# Shaping a nanobody to the surface of a bacterial carrier domain

How can a protein cover an oily patch without smothering the polar groups around it? This site on a bacterial carrier domain-containing protein poses that problem. Its mostly helical surface displays leucines, a valine and a phenylalanine beside glutamates and a glutamine, which give up water reluctantly unless offered another partner.

The target sequence is: MLNVEDIEKEVTSIVAEVTELDRDEIWKKRDANFFKELEIDSLLALEILALIEKKFKIQIPEEKLVDITSLTATIDMTKSVLAESGRLQEA

The starting binder, a 123-residue nanobody, is: QVKLEESGGGSVQAGGSLRLSCAASGHISSSLAMGWFRQVPGKEREGVARIKLSDGSPWYADSVRDRFTISQDNAKNTVYLQMNSLKLEDTAIYYCTLYPPGIVDPGNPLIVWGQGTQVTVSS

The predicted pose of the binder on its target:
């Protein structure tokens, strides 16, 4: 069981690590589009996906892969997958 | 870091065969597809074939159905495109790609592109 705050922290850390951006800076820009506003390319986006799957030991369904468009969208997608498998704590 | 390593391609007479290979290195999601887009000179890129890495489900463009076969190795990190009964109109640059399988638009930012390999079919 994982709580929302830990999921947010871990996903934010993954994105910051992959993009080599400061964690506070990437959190500040959490609603910005990865490709249009943050200049994150396809390689980095797919790397973020793979690290999320590894970190949380999940396989993200194909219909949700296109949701990796901002930090917030990526966090929400990750919470959705964990909730569907009964691994999300609290509300 | 994800990398796509392409091989194969070249020149062949119409009716001949070629085999393309593409290997992905690095850690990749098994929910992705690998496959080929091609670009005929003067035209936009178009999908040719793809295979879902998770279960090996193939898809083919109508123009290549029954002539091309896509497959993957046991480790699911290398895919092959067997191209049989090649026609003049198959002449193009073939790009290995890695992407979410529902994407059909080559402009989508989630598509990873290889460098491309030339396939030339002559009479």
């Amino acid at each position: 069981m994982l709580n929302v705050e830990d999921i947010e922290k871990e996903v934010t850390s993954i994105v910051a690590e992959v993009t080599e951006l400061d964690r506070d800076e990437i959190w500040k820009k959490r609603d910005a589009n990865f490709f249009k506003e943050l200049e994150i390319d396809s390689l980095l986006a797919l790397e973020i996906l793979a690290l999320i799957e590894k970190k949380f030991k999940i396989q993200i369904p194909e219909e949700k892969l296109v949701d990796i468009t901002s930090l917030t969208a990526t966090i929400d997608m990750t919470k959705s997958v964990l909730a569907e498998s009964g691994r999300l704590q609290e509300a | 870091q994800v990398k796509l390593e392409e091989s194969g391609g070249g020149s062949v007479q119409a009716g001949g065969s070629l085999r393309l290979s593409c290997a992905a290195s690095g850690h990749i999601s098994s929910s992705l597809a690998m496959g080929w887009f091609r670009q005929v000179p003067g035209k936009e890129r178009e999908g040719v074939a793809r295979i879902k890495l998770s279960d090996g489900s193939p898809w083919y463009a109508d123009s290549v159905r029954d002539r091309f076969t896509i497959s993957q190795d046991n480790a699911k990190n290398t895919v092959y495109l067997q191209m049989n009964s090649l026609k003049l109109e198959d002449t193009a640059i073939y790009y290995c790609t890695l992407y979410p399988p529902g994407i059909v638009d080559p402009g989508n930012p989630l598509i990873v592109w290889g460098q491309g390999t030339q396939v030339t079919v002559s009479s």

Every structure and binding effect described here is computed, and none is measured. Residues are numbered sequentially along each chain, without an antibody numbering scheme.

The nanobody relies mainly on two loops. CDR1 lies against the target's Leu46, Glu53, Gln59 and Leu65, while CDR3 covers a stretch that includes Phe35, Ser42 and Val66. Lys52 of CDR2 adds a salt bridge to the target's Glu62. Each variant is compared with its parent, the best design so far.

## The contact loops, CDR1 and CDR3

Do arginine in place of the binder's Ser30 and glutamate in place of its Pro109 make a better, worse or equivalent binder? A better one, by prediction. Ser30 hydrogen-bonds to the target's Gln59, whereas arginine only grazes Gln59 and Glu53. Glu109 rests against the target's Phe35, as proline does. A positive charge near Glu53 might help, but the contacts show no clear gain and neither swap can be credited alone. Both pass into the new parent.

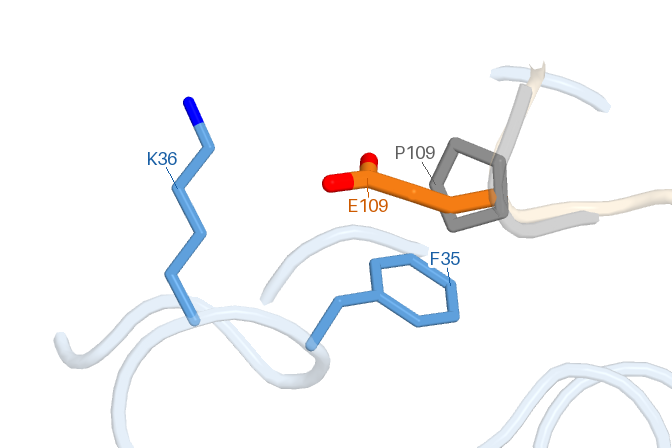
Glutamate in place of Pro109 near Phe35 and Lys36, with the old side chain gray, the new one orange and target residues blue. Dashes in these pictures mark polar contacts in a single prediction; the text follows the consensus of the predictions, so the two can differ.

If you try valine in place of the binder's Leu110, what should you expect? A steep decline in predicted binding. Leucine nestles against the target's Phe35, Val66 and Ile68, while the valine variant has no reliable modelled placement. Valine is also nonpolar but a carbon shorter, so it probably cannot span this patch. Leu110 stays.

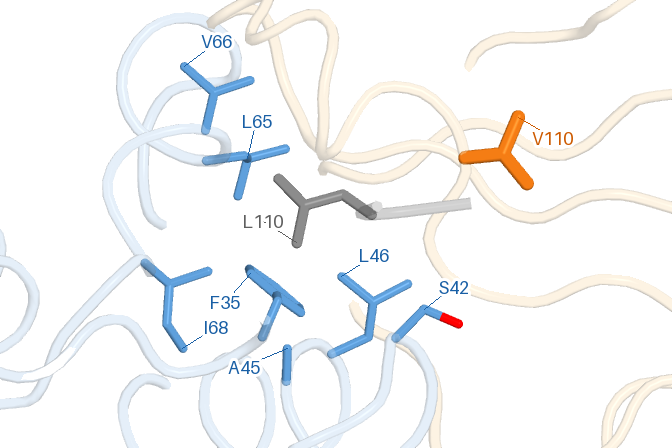
Valine in place of Leu110, laid onto the parent's pose, near Phe35, Val66 and Ile68.

Does the nanobody bind better with isoleucine in place of Leu32 and tyrosine in place of Leu110? No, it is predicted to bind far worse. Leu32 sits against the target's Leu46 and Leu65, but isoleucine only brushes these and Leu49. Tyr110 keeps Phe35 and gains packing and a backbone hydrogen bond with the target's Ser42, yet loses Val66 and Ile68. Both positions give up nonpolar contact, so either could be responsible, and neither swap is kept.

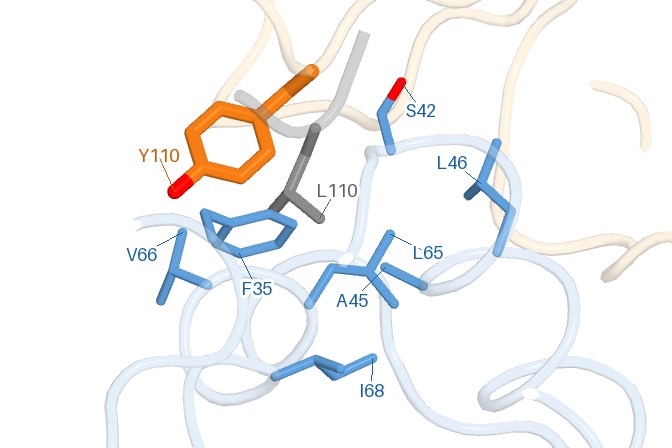
Tyrosine in place of Leu110 among the target's Phe35, Ser42, Val66 and Ile68.

What does threonine in place of the binder's Val104 do to affinity? Nothing meaningful, as modelled. Neither residue makes lasting contact with the target, and their shapes are similar, so the added hydroxyl presumably has little to disturb. The parent keeps valine.

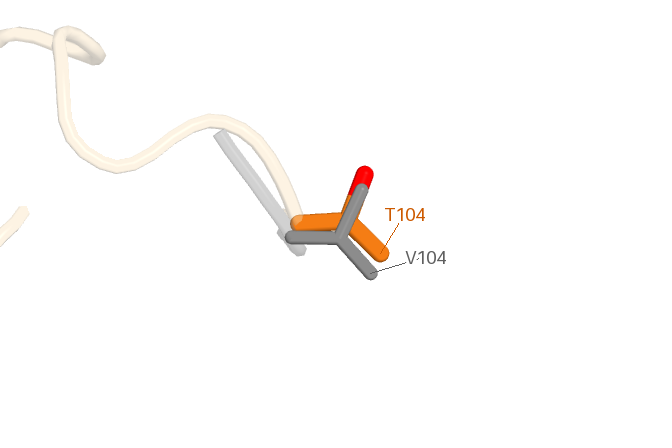
Threonine in place of Val104, with no target residue close enough to draw.

Does tyrosine in place of the binder's Leu32 leave it better or worse than the parent? Much worse, the prediction says. Where leucine meets the target's Leu46 and Leu65, the variant yields no trustworthy arrangement. A broad, rigid ring may be too bulky for this space, and the swap is dropped.

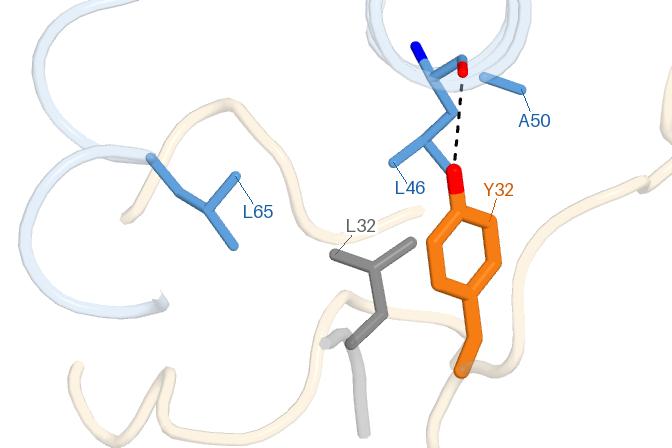
Tyrosine in place of Leu32 beside the target's Leu46, Ala50 and Leu65.

How would you rate arginine in place of the binder's Leu32: better, worse or equivalent? Far worse in the calculation. Again the complex cannot be placed with confidence. Arginine is flexible, but the target's Leu46 and Leu65 offer nothing to compensate a buried charge, which is a likely cost. Leucine remains.

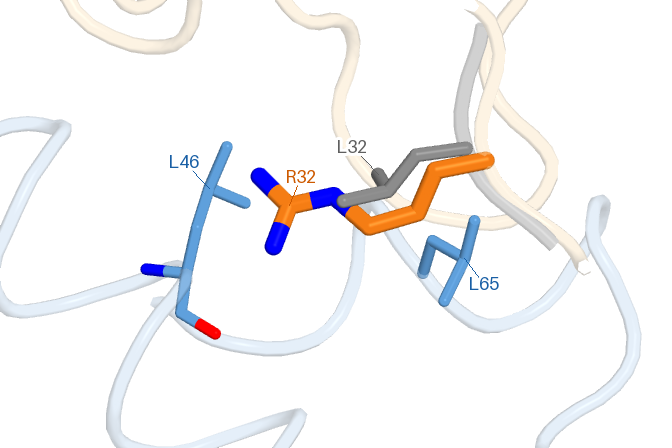
Arginine in place of Leu32, laid onto the parent's pose, near Leu46 and Leu65.

What would you anticipate from isoleucine in place of the binder's Gly102? An improvement in predicted binding. Glycine has no persistent contact, while isoleucine lightly touches the target's Val66. So faint a contact hardly explains the gain, though replacing a flexible glycine between Pro101 and Ile103 may also steady CDR3. Ile102 joins the parent.

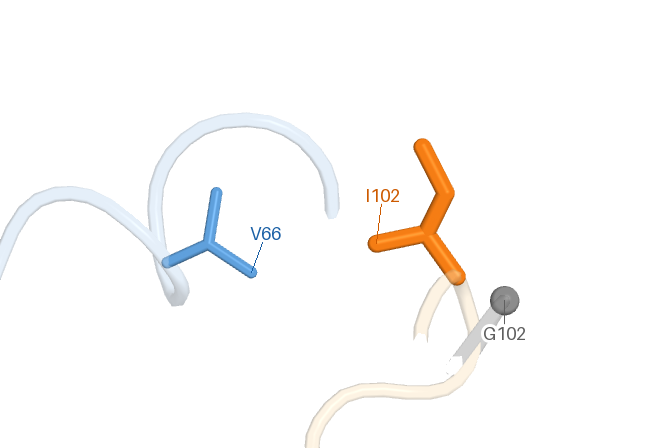
Isoleucine in place of Gly102 near the target's Val66.

## CDR1 and the helical face

Does isoleucine in place of the binder's Leu32, on its own, improve binding? No, modelled binding falls sharply. Firm contact with the target's Leu46 and Leu65 dwindles to a graze of Leu65, and the binder's Leu98 loses Leu46 too. Isoleucine has leucine's atoms but branches nearer the backbone, so shape appears to matter as well as oiliness. This swap could account for the earlier paired loss, leaving the effect of Tyr110 unresolved. The parent is unchanged.

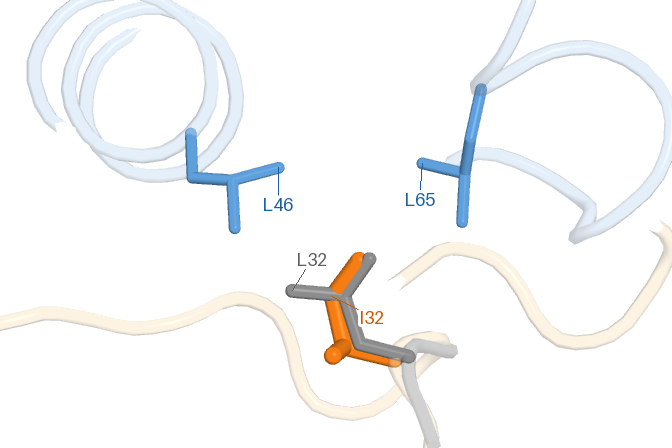
Isoleucine in place of Leu32 beside the target's Leu46 and Leu65.

How does phenylalanine in place of the binder's Ile28 affect affinity? It raises the predicted affinity. Both side chains only skim the target's Ala50, and the differences lie elsewhere. The binder's Lys52 now packs against the target's Glu62, while its Val2 leaves the target's Leu43. The ring may subtly reseat the nanobody, although its own contact does not show how. Phe28 is carried forward.

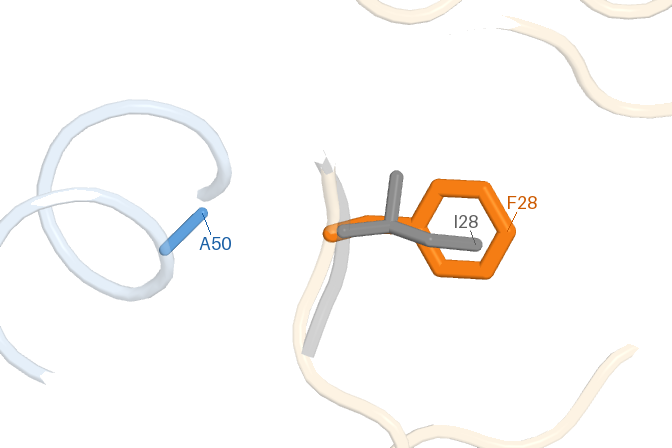
Phenylalanine in place of Ile28 near the target's Ala50.

With glutamine in place of the binder's Phe28, is binding better or worse than the parent's? It is computed to be far worse. The light touch on the target's Ala50 disappears, and the distant changes reverse: Val2 returns to Leu43, and Lys52 stops packing on Glu62. A flexible, polar side chain perhaps cannot support the loop as the ring does. Phe28 stays.

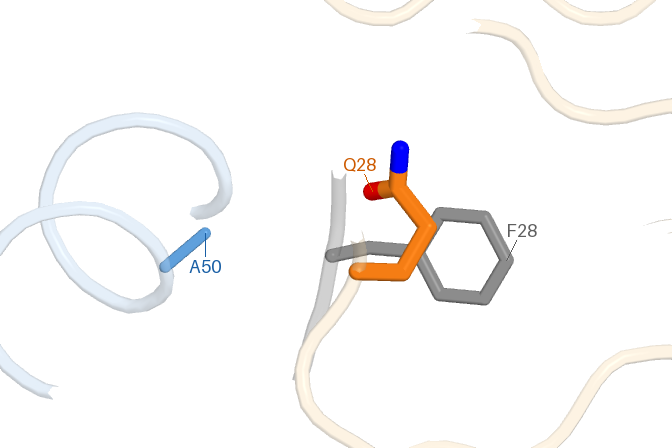
Glutamine in place of Phe28 near the target's Ala50.

Is asparagine in place of the binder's Ser29 better, worse or equivalent? Much worse, according to the prediction. Asparagine preserves serine's hydrogen bond to the target's Glu53 and adds packing on Glu53 and Leu65, and the binder's Val2 regains Leu43. However, the binder's Ser31 loses its hydrogen bond to the backbone of the target's Ile60, and both Ser31 and Leu32 come away from Leu65. The larger residue seems to gain contacts by displacing its neighbours, so it is set aside.

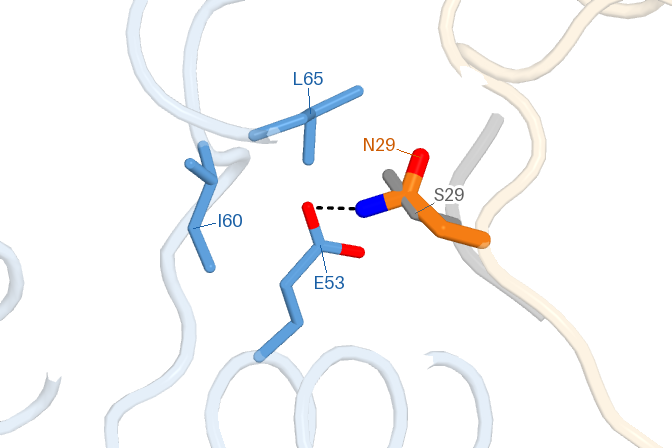
Asparagine in place of Ser29 among the target's Glu53, Ile60 and Leu65.

If you try leucine in place of the binder's Phe28, what follows? A large predicted decline. Leucine still skims the target's Ala50, but as with glutamine, Val2 regains Leu43 and Lys52 loses its packing on Glu62. Since isoleucine also trails phenylalanine, the ring's size or flatness probably matters beyond its nonpolar character. The direct contacts cannot settle this, and the parent keeps Phe28.

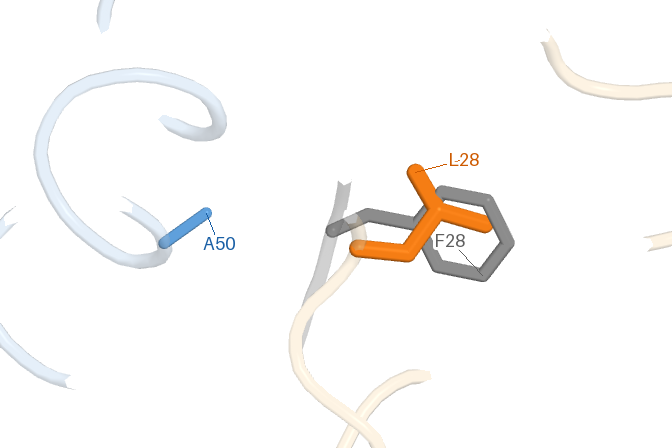
Leucine in place of Phe28 near the target's Ala50.

Do tyrosine in place of Ser29 and glutamine in place of Ser31 help the nanobody bind? No, binding is expected to be far weaker. In the parent, Ser29 hydrogen-bonds to the target's Glu53. Ser31 bonds to the target's Gln59 and Ile60 backbone while fitting against Glu62 and Leu65. The variant has no dependable docked structure. Crowding is plausible, but the blame cannot be divided, and both serines remain.

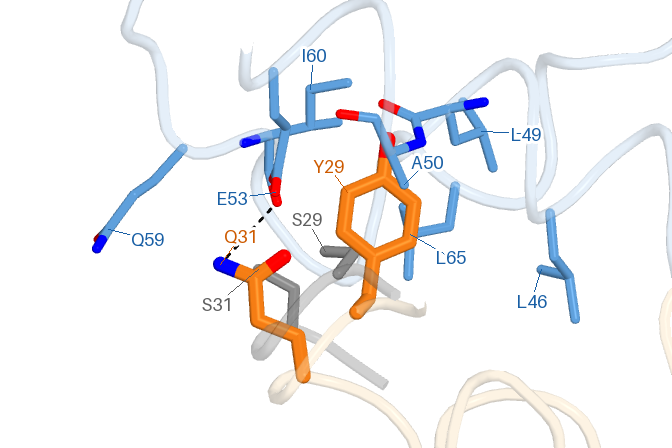
Tyrosine in place of Ser29 and glutamine in place of Ser31 near Glu53, Gln59, Ile60 and Leu65.

## The nonpolar patch and the polar rim

What does arginine in place of the binder's Leu110 do to affinity? It lowers the modelled affinity greatly. Arginine still lies along the target's Phe35 and Val66 and even hydrogen-bonds to the Val66 backbone, but contact with Ile68 is gone. The new bond probably cannot repay the lost packing and the cost of a charge in oily surroundings. Leu110 is retained.

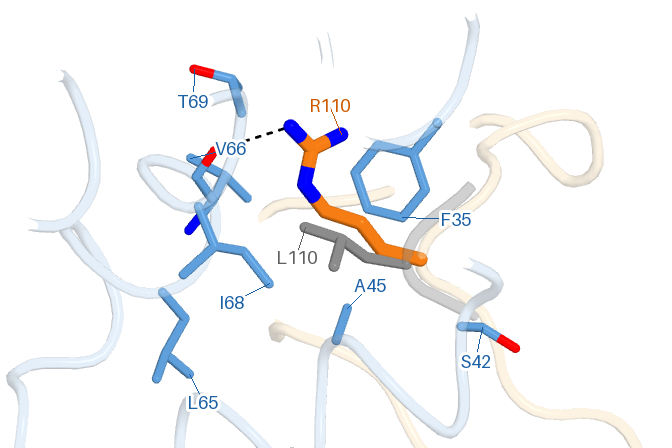
Arginine in place of Leu110 among the target's Phe35, Val66 and Ile68.

Does alanine in place of the binder's Ser31 leave it ahead of the parent or behind? Far behind in predicted binding, with no convincing placement on the target. Alanine lacks only serine's hydroxyl, so crowding is an unlikely cause. The result suggests that the hydrogen bonds to the target's Gln59 and Ile60 backbone help anchor CDR1. Ser31 stays.

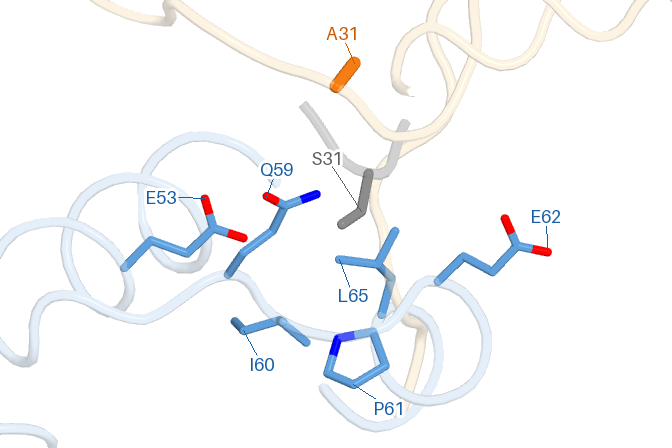
Alanine in place of Ser31, laid onto the parent's pose, near Gln59, Ile60, Glu62 and Leu65.

How do you judge lysine in place of the binder's Arg30 together with valine in place of its Leu110? The pair is predicted to be much worse, and the modelled arrangement is unreliable. Lysine preserves the charge of a residue that only grazes the target's Glu53 and Gln59, while valine shortens the one covering Phe35, Val66 and Ile68. Val110 alone already causes a similar loss, so this says little about lysine. Neither is adopted.

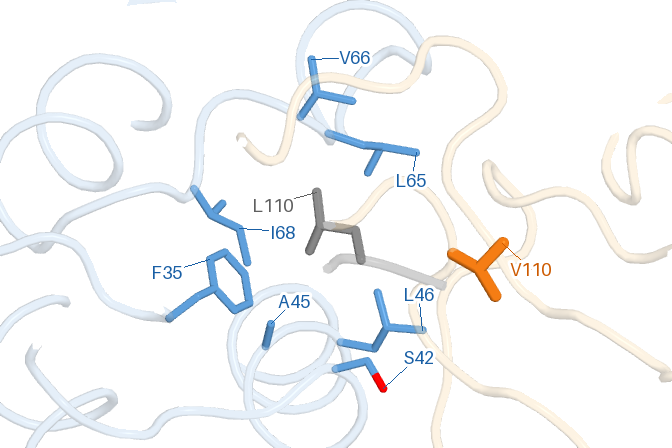
Valine in place of Leu110, laid onto the parent's pose, beside Phe35, Val66 and Ile68.

What would you expect from isoleucine in place of the binder's Ser29 and proline in place of its Glu109? A decline in computed binding. Isoleucine trades the hydrogen bond to the target's Glu53 for packing on Leu49, Ala50, Glu53 and Leu65, and the binder's His27 gains contact with Ala50. Meanwhile, Ser31 loses its bond to Gln59, and Ser31 and Leu32 both leave Leu65. Proline meets the target's Phe35, as glutamate does. The disruption resembles that with Asn29, which points toward position 29 without clearing proline. Both swaps are discarded.

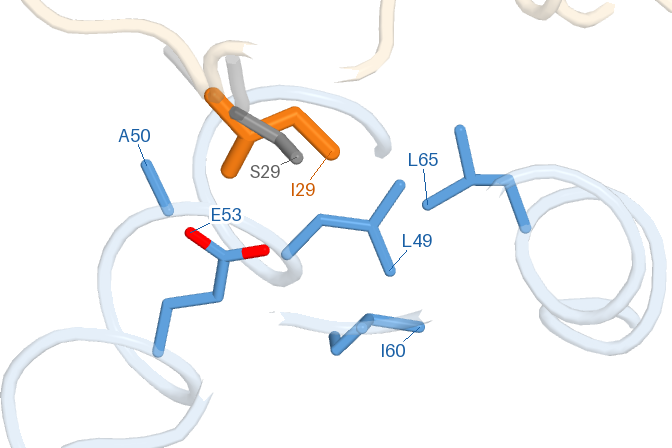
Isoleucine in place of Ser29 among the target's Leu49, Ala50, Glu53 and Leu65.

## What this target asks of a binder

The best design carries Phe28, Arg30, Ile102 and Glu109. It is predicted to bind far better than the starting nanobody, with a confidently modelled interface.

Its sequence is: QVKLEESGGGSVQAGGSLRLSCAASGHFSRSLAMGWFRQVPGKEREGVARIKLSDGSPWYADSVRDRFTISQDNAKNTVYLQMNSLKLEDTAIYYCTLYPPIIVDPGNELIVWGQGTQVTVSS

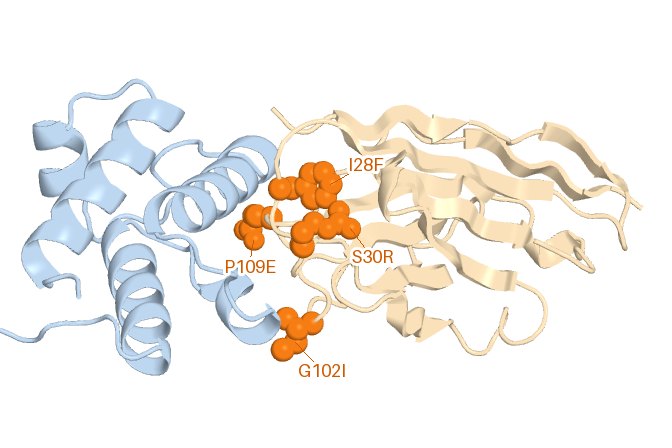
The final complex, with the target pale blue, the binder pale orange and side chains that differ from the start shown as orange spheres.

The predictions favor leucine at binder position 32, against the target's Leu46 and Leu65, and at position 110, against Phe35, Val66 and Ile68. Leu98, Pro100, Ile103 and Val112 extend this nonpolar cover, though no variant tests them. Also untested are the salt bridge from the binder's Lys52 to Glu62 and the backbone hydrogen bond from its Ile111 to Ser42.

At the polar rim, the predictions favor small hydrogen-bonding side chains: the binder's Ser29 for the target's Glu53, and Ser31 for Gln59 and the Ile60 backbone. The gains come at the edges, from an aromatic ring at 28, isoleucine at 102, and Arg30 with Glu109 as a pair.

The predictions argue against shortening, rebranching or charging the key leucines, placing a ring at 32, removing the hydroxyl at 31, or enlarging residue 29. On this surface, a new contact appears to be worth little if it displaces the close fit beside it.